Scientist: The target is an immunity protein from Enterobacterales, possibly just one domain of it: MINFKEMIERESVENILLYLAPLRSFPDIDNMFVRYKFEIIEKGLLYPAYANLLKGGMFIEDEKGHTRKGPNWKEPEFVTKKKYGIE

The starting binder is a nanobody, numbered sequentially along its chain, as is the target: DVQLVESGGGSVQAGGSLRLSCAASGKTSNIKLLGWFRQAPGKEREGVAAGLRYSDVTYYADSVKGRFTVSLDNAENTVYLQMNSLKPEDTALYYCAAYELIRIRGASLRSKWYWGQGTQVTVSS

Here is the predicted structure of the unmutated complex.
Amino acid sequence: MINFKEMIERESVENILLYLAPLRSFPDIDNMFVRYKFEIIEKGLLYPAYANLLKGGMFIEDEKGHTRKGPNWKEPEFVTKKKYGIE
Amino acid sequence: DVQLVESGGGSVQAGGSLRLSCAASGKTSNIKLLGWFRQAPGKEREGVAAGLRYSDVTYYADSVKGRFTVSLDNAENTVYLQMNSLKPEDTALYYCAAYELIRIRGASLRSKWYWGQGTQVTVSS
Repeated sequence: MINFKEMIERESVENILLYLAPLRSFPDIDNMFVRYKFEIIEKGLLYPAYANLLKGGMFIEDEKGHTRKGPNWKEPEFVTKKKYGIE
Repeated sequence: DVQLVESGGGSVQAGGSLRLSCAASGKTSNIKLLGWFRQAPGKEREGVAAGLRYSDVTYYADSVKGRFTVSLDNAENTVYLQMNSLKPEDTALYYCAAYELIRIRGASLRSKWYWGQGTQVTVSS
């Protein structure tokens, strides 16, 4: 079982997005930050981080607006190391 | 295009209670979160409590957990803050806040906060 609380508290916004944005809708990720690290929502930091990753080619958006891995996407280290219960 | 009107502030002795209310009006369909921030003199504005609309997900600052309760009336677009066991440290200007998540240009999203004028809460020892 993935410990999203620990993950969101400990990892950078950018690395969390690299893991989650291809897997979950942006509103769902936003709700997770409300729950586990409200300061990111309070300071309006989530969408700008996403937009920068999109501009940098880490993500692409399909014709329905769903986020997919882009040509410059790289798996974050915490995923490769299977931290927080990631398999 | 969202208007926020706070009420319920005032002065109270330490240990007392106050209940704040805030009604949201205007283009509220994309408001996903309603809540409360506060700013004491010489300090940065800080989040106090917030709730997601149509959900049980809430946020509370550590300094207010167990003493303050946020609640939402989604039908009336209204958020409340029940403040119990008040301390002098809770003295601040309290702002109602609304968080909008907007879909623009295809599926792209943007976020925006709206703010009320604030209502003063003063707790004397």

How does it sit?

Colleague: Mostly against a helical surface. The binder's L33 in CDR1, framework F37, and A50 and Y59 in CDR2 surround the target's F38, while CDR2's L52 and V57 cover the target's N31, V34 and R35. The target's D30 forms a salt bridge with the binder's K32 and a hydrogen bond with its Y99. That tyrosine belongs to CDR3, whose L101, L109 and W113 extend across the target's F26, P27, I41, E42 and Y47. All structures and binding changes here are computed predictions, not observations.

Scientist: Each step alters the running best, initially this design. How would you characterise the impact of L109S on the bound state?

Colleague: It is predicted to be destabilised. The CDR3 leucine lies against the target's F26, P27 and Y47, with a backbone hydrogen bond to Y47. Serine keeps only the packing against Y47. A small polar residue probably covers this greasy patch poorly, so leucine stays.

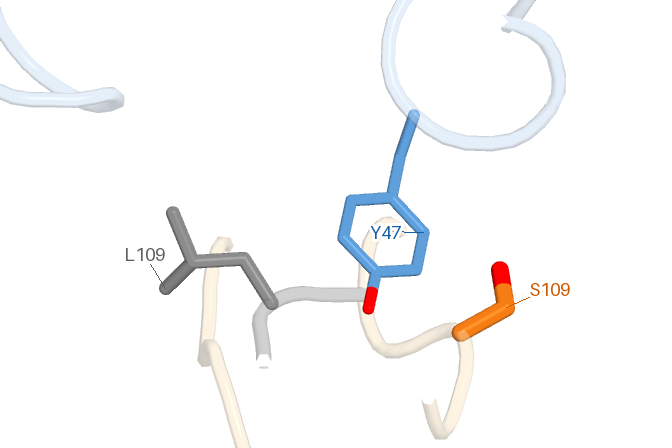
L109S beside the target's Y47, with the old binder laid onto the new pose, the old side chain gray, the new one orange and the target's residues blue. Only one of the repeated predictions is pictured each time, with dashes for its possible hydrogen bonds; the discussion ignores those that don't recur across predictions.

Scientist: If the running best acquires Y99W, which direction would binding move?

Colleague: Sharply downward, the prediction says. Tyrosine hydrogen-bonds to the target's D30 and rests against I41, whereas the tryptophan variant cannot be placed reliably. The wider ring, lacking that hydroxyl, may not fit, though no dependable structure shows this.

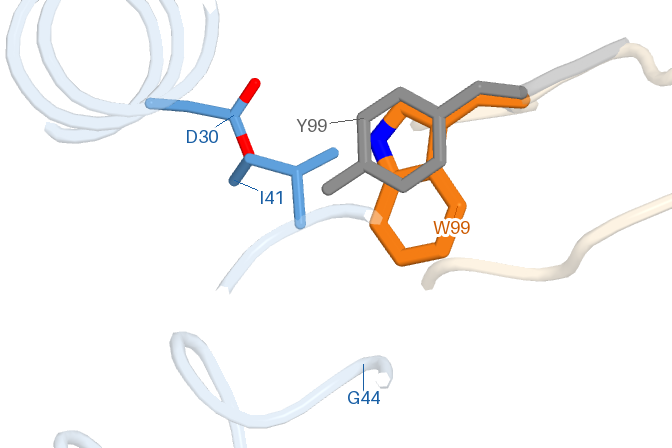
Y99W laid onto the earlier design's pose, with the target's D30, I41 and G44.

Scientist: Can the V57I+Y99R variant out-bind the running best?

Colleague: Yes, it is predicted to, and it becomes the running best. In CDR2, valine meets only the target's R35, while isoleucine also reaches N31 and V34. Arginine turns the hydrogen bond with D30 into a salt bridge and still lies along I41. Some contacts disappear, including the binder's L33 with F38 and W113's hydrogen bond to the I41 backbone. Both substitutions make chemical sense, but neither can be credited alone.

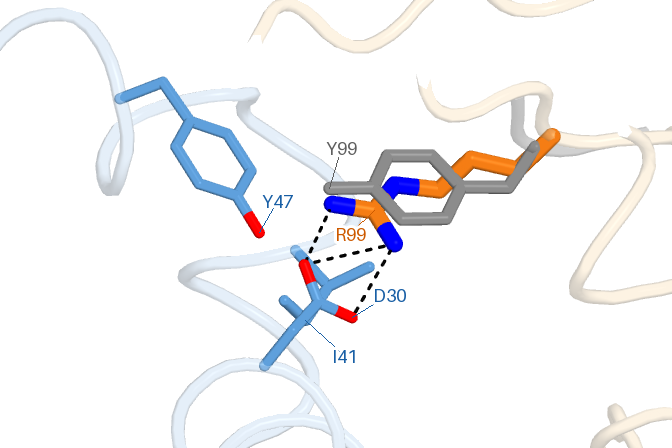
Y99R with the target's D30, I41 and Y47.

Scientist: What is the expected affinity change for I57K?

Colleague: A large predicted decrease, with no trustworthy binding arrangement. Isoleucine covers the target's N31, V34 and R35. Lysine would put a positive charge beside that arginine and give up a branched hydrocarbon surface, either of which could hurt.

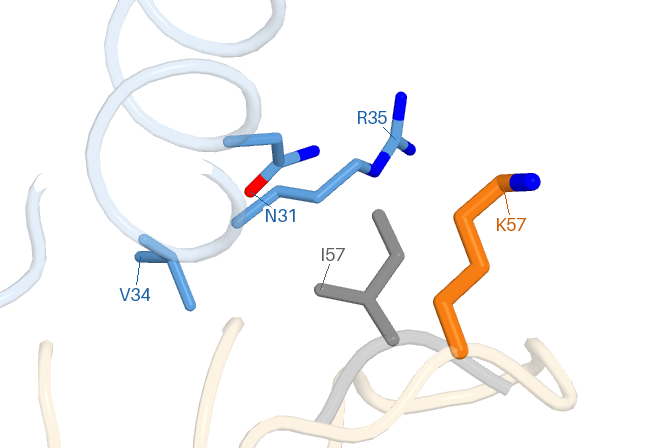
I57K with the target's N31, V34 and R35.

Scientist: Up, down or flat: how does R99H affect binding?

Colleague: Far down, as modelled. Arginine pairs with the target's D30 and leans on I41; histidine only grazes them. Being shorter and mostly neutral, it presumably cannot replace the salt bridge. The binder's I57 also leaves V34, and new contacts from its K32, L101 and S111 do not compensate.

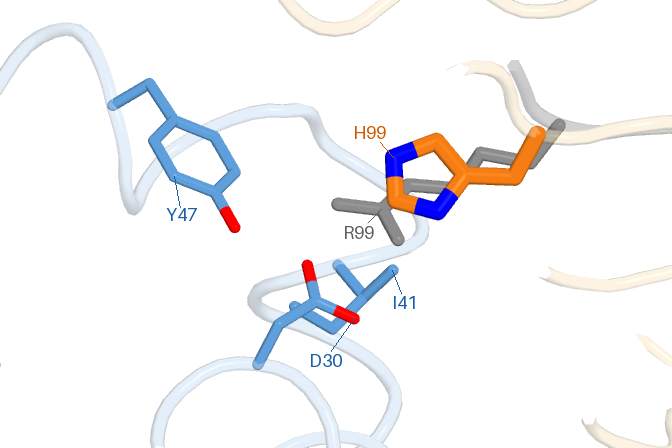
R99H with the target's D30, I41 and Y47.

Scientist: What does I57M+G106K do to the bound state?

Colleague: It is strongly destabilised in the prediction. Methionine keeps the target's N31 and R35 but loses V34. In CDR3, lysine merely skims the target's E61 and G65, as glycine does, forming no salt bridge. Lost packing or lost glycine flexibility could be responsible; this step cannot separate them.

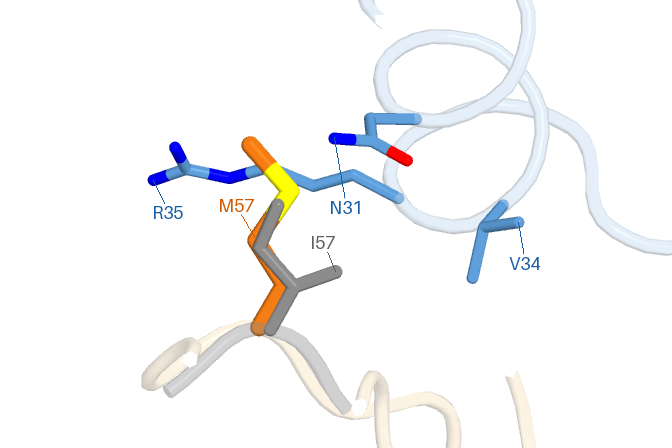
I57M with the target's N31, V34 and R35.

Scientist: Suppose the running best acquires L33V. Which way does binding go?

Colleague: Most likely steeply downward, by the prediction. This CDR1 leucine sits against the target's V34, which the shorter valine hardly reaches. The binder's L52 loses V34 too. Although W113 gains contacts with I41 and E42, leucine's length seems important for closing the interface around V34.

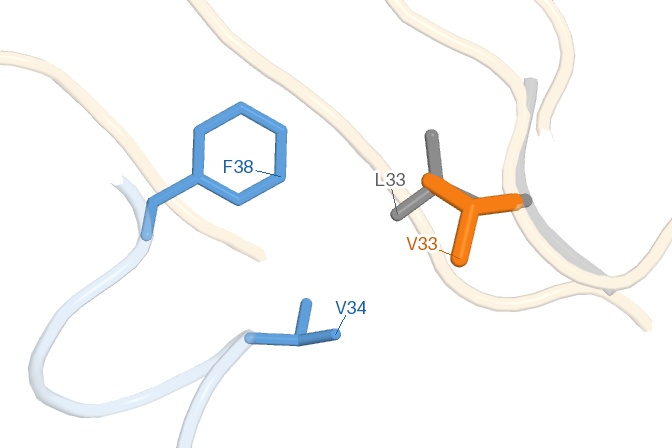
L33V with the target's V34 and F38.

Scientist: Can Y59W+L101M out-bind the running best?

Colleague: No, the prediction is about a tie. Tryptophan lies against the target's F38 just as tyrosine does. The CDR3 leucine, which in the running best rests on the target's Y47, becomes a methionine touching P27 and D30 instead, and the binder's I57 loses V34. The substitutions may each be neutral or may cancel; neither is kept.

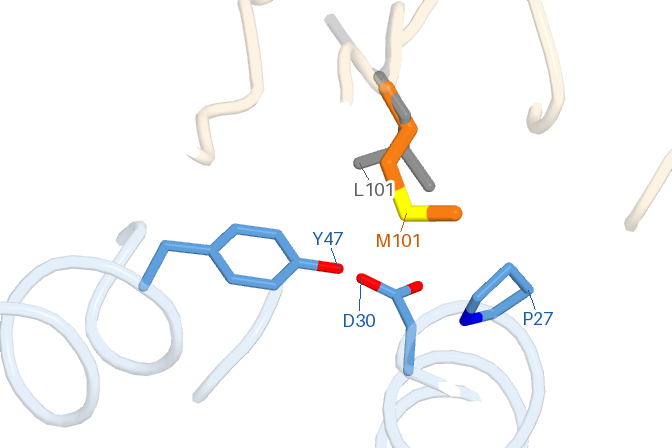
L101M with the target's P27, D30 and Y47.

Scientist: What affinity change is expected for I57Q+R99I?

Colleague: A large computed decrease, and the complex has no reliable geometry. Glutamine puts a polar group where isoleucine covers the target's N31, V34 and R35, while isoleucine at 99 cannot form arginine's salt bridge with D30. Either could be enough.

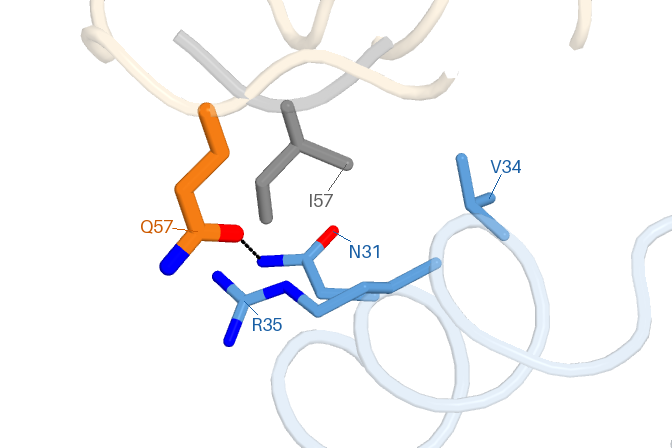
I57Q with the target's N31, V34 and R35.

Scientist: Is binding up, down or flat with W113R?

Colleague: Predicted to be far down. This CDR3 tryptophan lies against the target's I41, and with arginine no convincing placement emerges. The target's acidic E42 is nearby, but a flexible charged chain apparently cannot stand in for the broad ring.

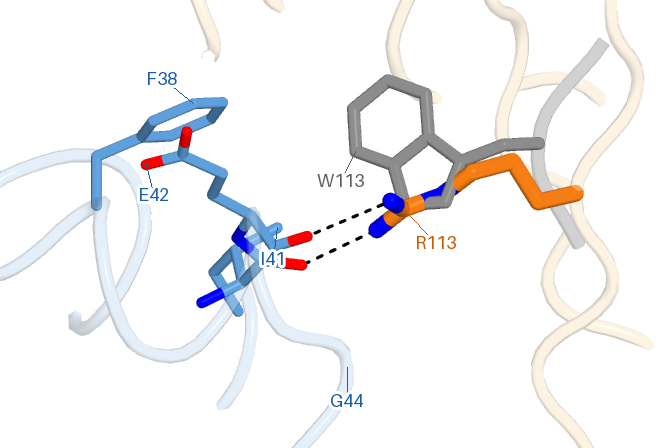
W113R with the target's F38, I41, E42 and G44.

Scientist: How does L109V affect the bound state?

Colleague: It is essentially unaltered in the model, so leucine stays. Valine keeps the target's Y47 and loses F26, while the binder's L33 regains F38 and its A107 meets the target's Y50. Serine also loses F26 yet fares worse, albeit in an earlier design, which suggests that hydrophobic character matters more here than reach.

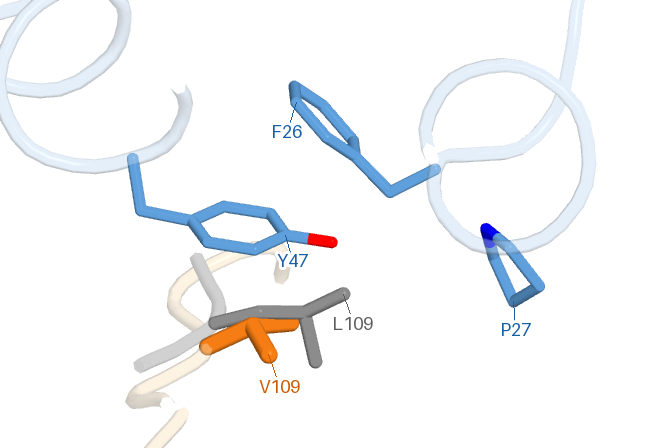
L109V with the target's F26, P27 and Y47.

Scientist: If the running best takes on L101W+A107Y, where does binding move?

Colleague: A long way downward, according to the prediction. Tryptophan trades the target's Y47 for P27 and D30. At 107, also in CDR3, alanine's backbone hydrogen bond with the backbone of the target's G65 gives way to tyrosine simply resting on G65. The added bulk may disturb the loop, but the blame cannot be divided.

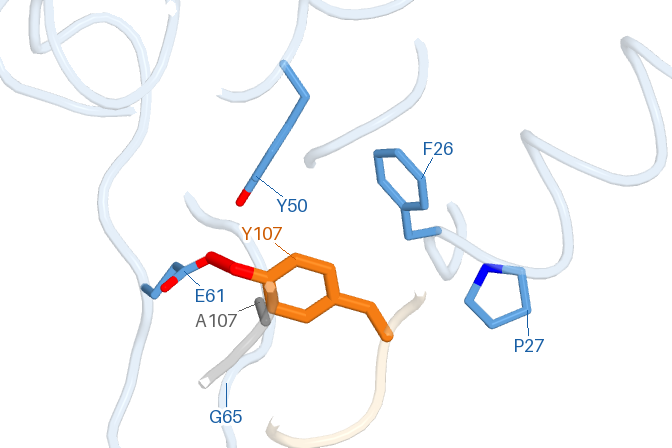
A107Y with the target's F26, P27, Y50, E61 and G65, the old binder laid onto the new pose.

Scientist: Can L101Q+R105F bind better than the running best?

Colleague: No, it is predicted to fall far short. Leucine's contact with the target's Y47 goes, and glutamine finds no lasting partner. In CDR3, arginine only brushes the target's E61, and phenylalanine is similarly remote from E61 and G65. The binder's R99 also loses I41, and its L33 swaps V34 for F38. Polarity at 101 or the charge lost at 105 might be responsible.

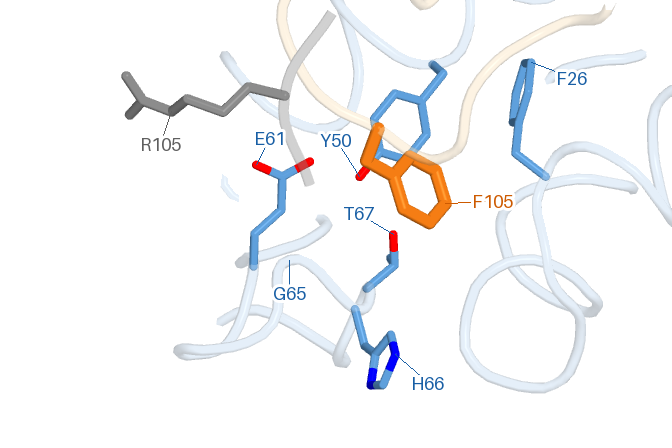
R105F with the target's F26, Y50, E61, G65, H66 and T67, the old binder laid onto the new pose.

Scientist: What is the expected affinity change for S111K?

Colleague: A large decrease is predicted. This CDR3 serine is just within reach of the target's Y47, while lysine makes no consistent contact. That local loss hardly explains the drop. The binder's L33 also loses V34 and its I57 loses N31, hinting that the long charged chain shifts the wider interface.

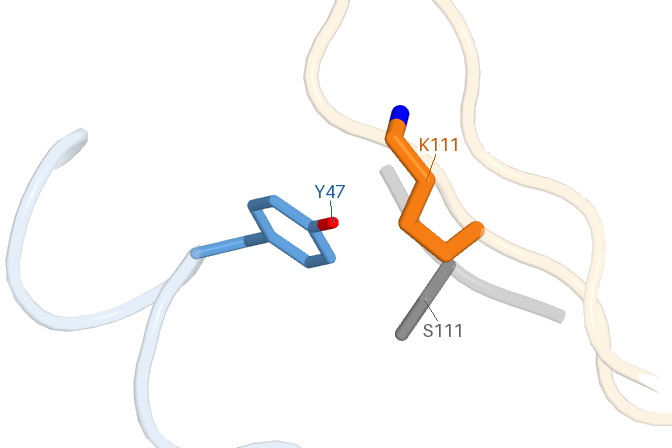
S111K with the target's Y47.

Scientist: Up, down or flat for L101I?

Colleague: Up, as computed, and it joins the running best. Isoleucine touches the target's D30 and Y47 only lightly, where leucine lies firmly against Y47, so its own contacts do not explain the gain. However, the binder's S111 now settles against Y47, and W113 hydrogen-bonds to the target's E42 backbone. Branching near the backbone may help shape CDR3.

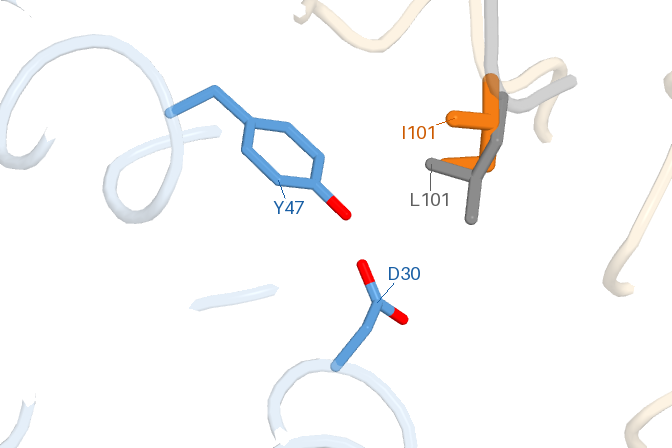
L101I with the target's D30 and Y47.

Scientist: How would you characterise the impact of I101Y on the bound state?

Colleague: The model has it strongly destabilised. Tyrosine replaces isoleucine's light touch with packing and a hydrogen bond to the target's D30. But the binder's L109 and S111 both lose Y47, which its R110 meets instead. The ring seems to buy a local bond at the expense of the loop's fit.

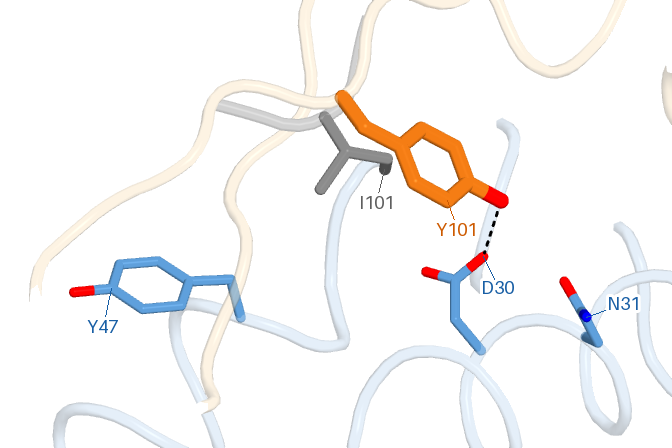
I101Y with the target's D30, N31 and Y47.

Scientist: With L52V in the running best, which direction would binding move?

Colleague: Upward, the prediction indicates, and valine is carried forward. The CDR2 leucine touches the target's N31 and V34; valine keeps only V34. Fewer contacts do not explain an improvement, though a smaller side chain may sit more comfortably beside the polar N31.

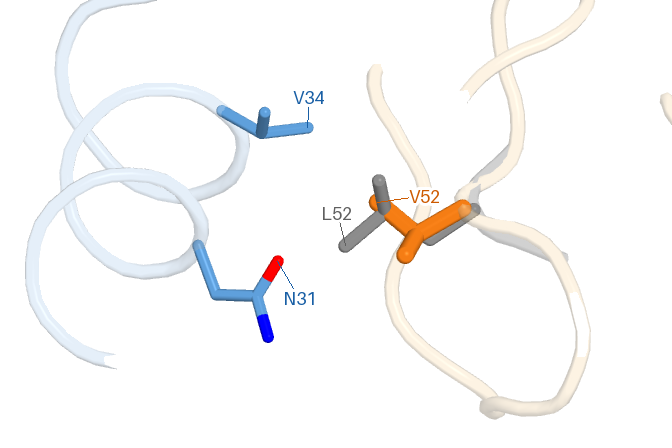
L52V with the target's N31 and V34.

Scientist: Can V52T out-bind the running best?

Colleague: No, it roughly ties in the prediction, so valine stays. Threonine has much the same shape and keeps the contact with the target's V34, while the binder's S55 gains a hydrogen bond to N31. Compact shape appears to matter more here than being wholly nonpolar.

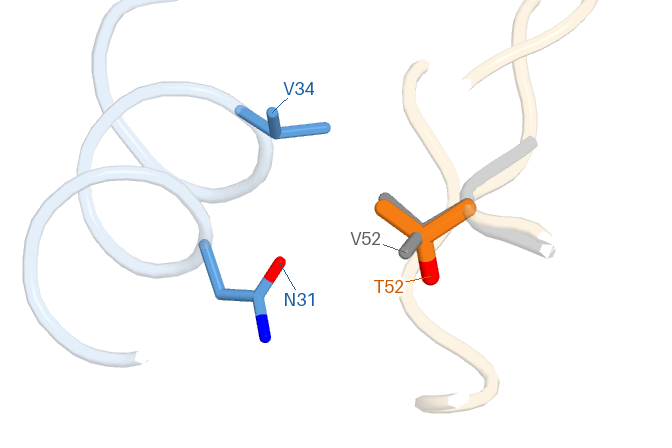
V52T with the target's N31 and V34.

Scientist: Which design is best overall?

Colleague: The one carrying L52V+V57I+Y99R+L101I, predicted to bind far better than the start, with a confidently modelled interface: DVQLVESGGGSVQAGGSLRLSCAASGKTSNIKLLGWFRQAPGKEREGVAAGVRYSDITYYADSVKGRFTVSLDNAENTVYLQMNSLKPEDTALYYCAAREIIRIRGASLRSKWYWGQGTQVTVSS

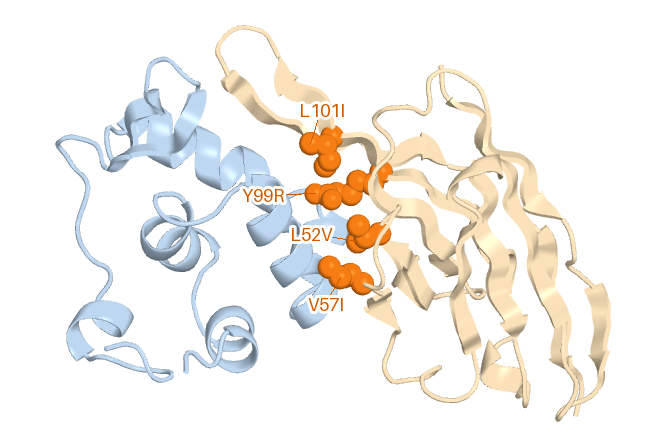
The whole final complex, with the target pale blue, the binder pale orange and the side chains that differ from the start as orange spheres.

Scientist: So what does this target want from a binder?

Colleague: The predictions favor close, mostly hydrophobic cover of its helical surface, with a salt bridge to its D30. Around the target's V34, that means leucine at binder position 33, compact valine or threonine at 52, and isoleucine at 57. The binder's F37, A50 and Y59 enclose the target's F38, and W113 spreads its ring over F38, I41 and E42. Arginine at 99 supplies the salt bridge, though its gain comes together with I57. Near the target's Y47, the predictions favor isoleucine at 101, which rests against that ring in the final model, leucine or valine at 109, and a small serine at 111.

They disfavor lysine at 57 or 111, arginine at 113, tryptophan or histidine at 99, tyrosine at 101, valine at 33 and serine at 109. An extra hydrogen bond is not enough reason to keep a substitution if its neighbours lose their fit.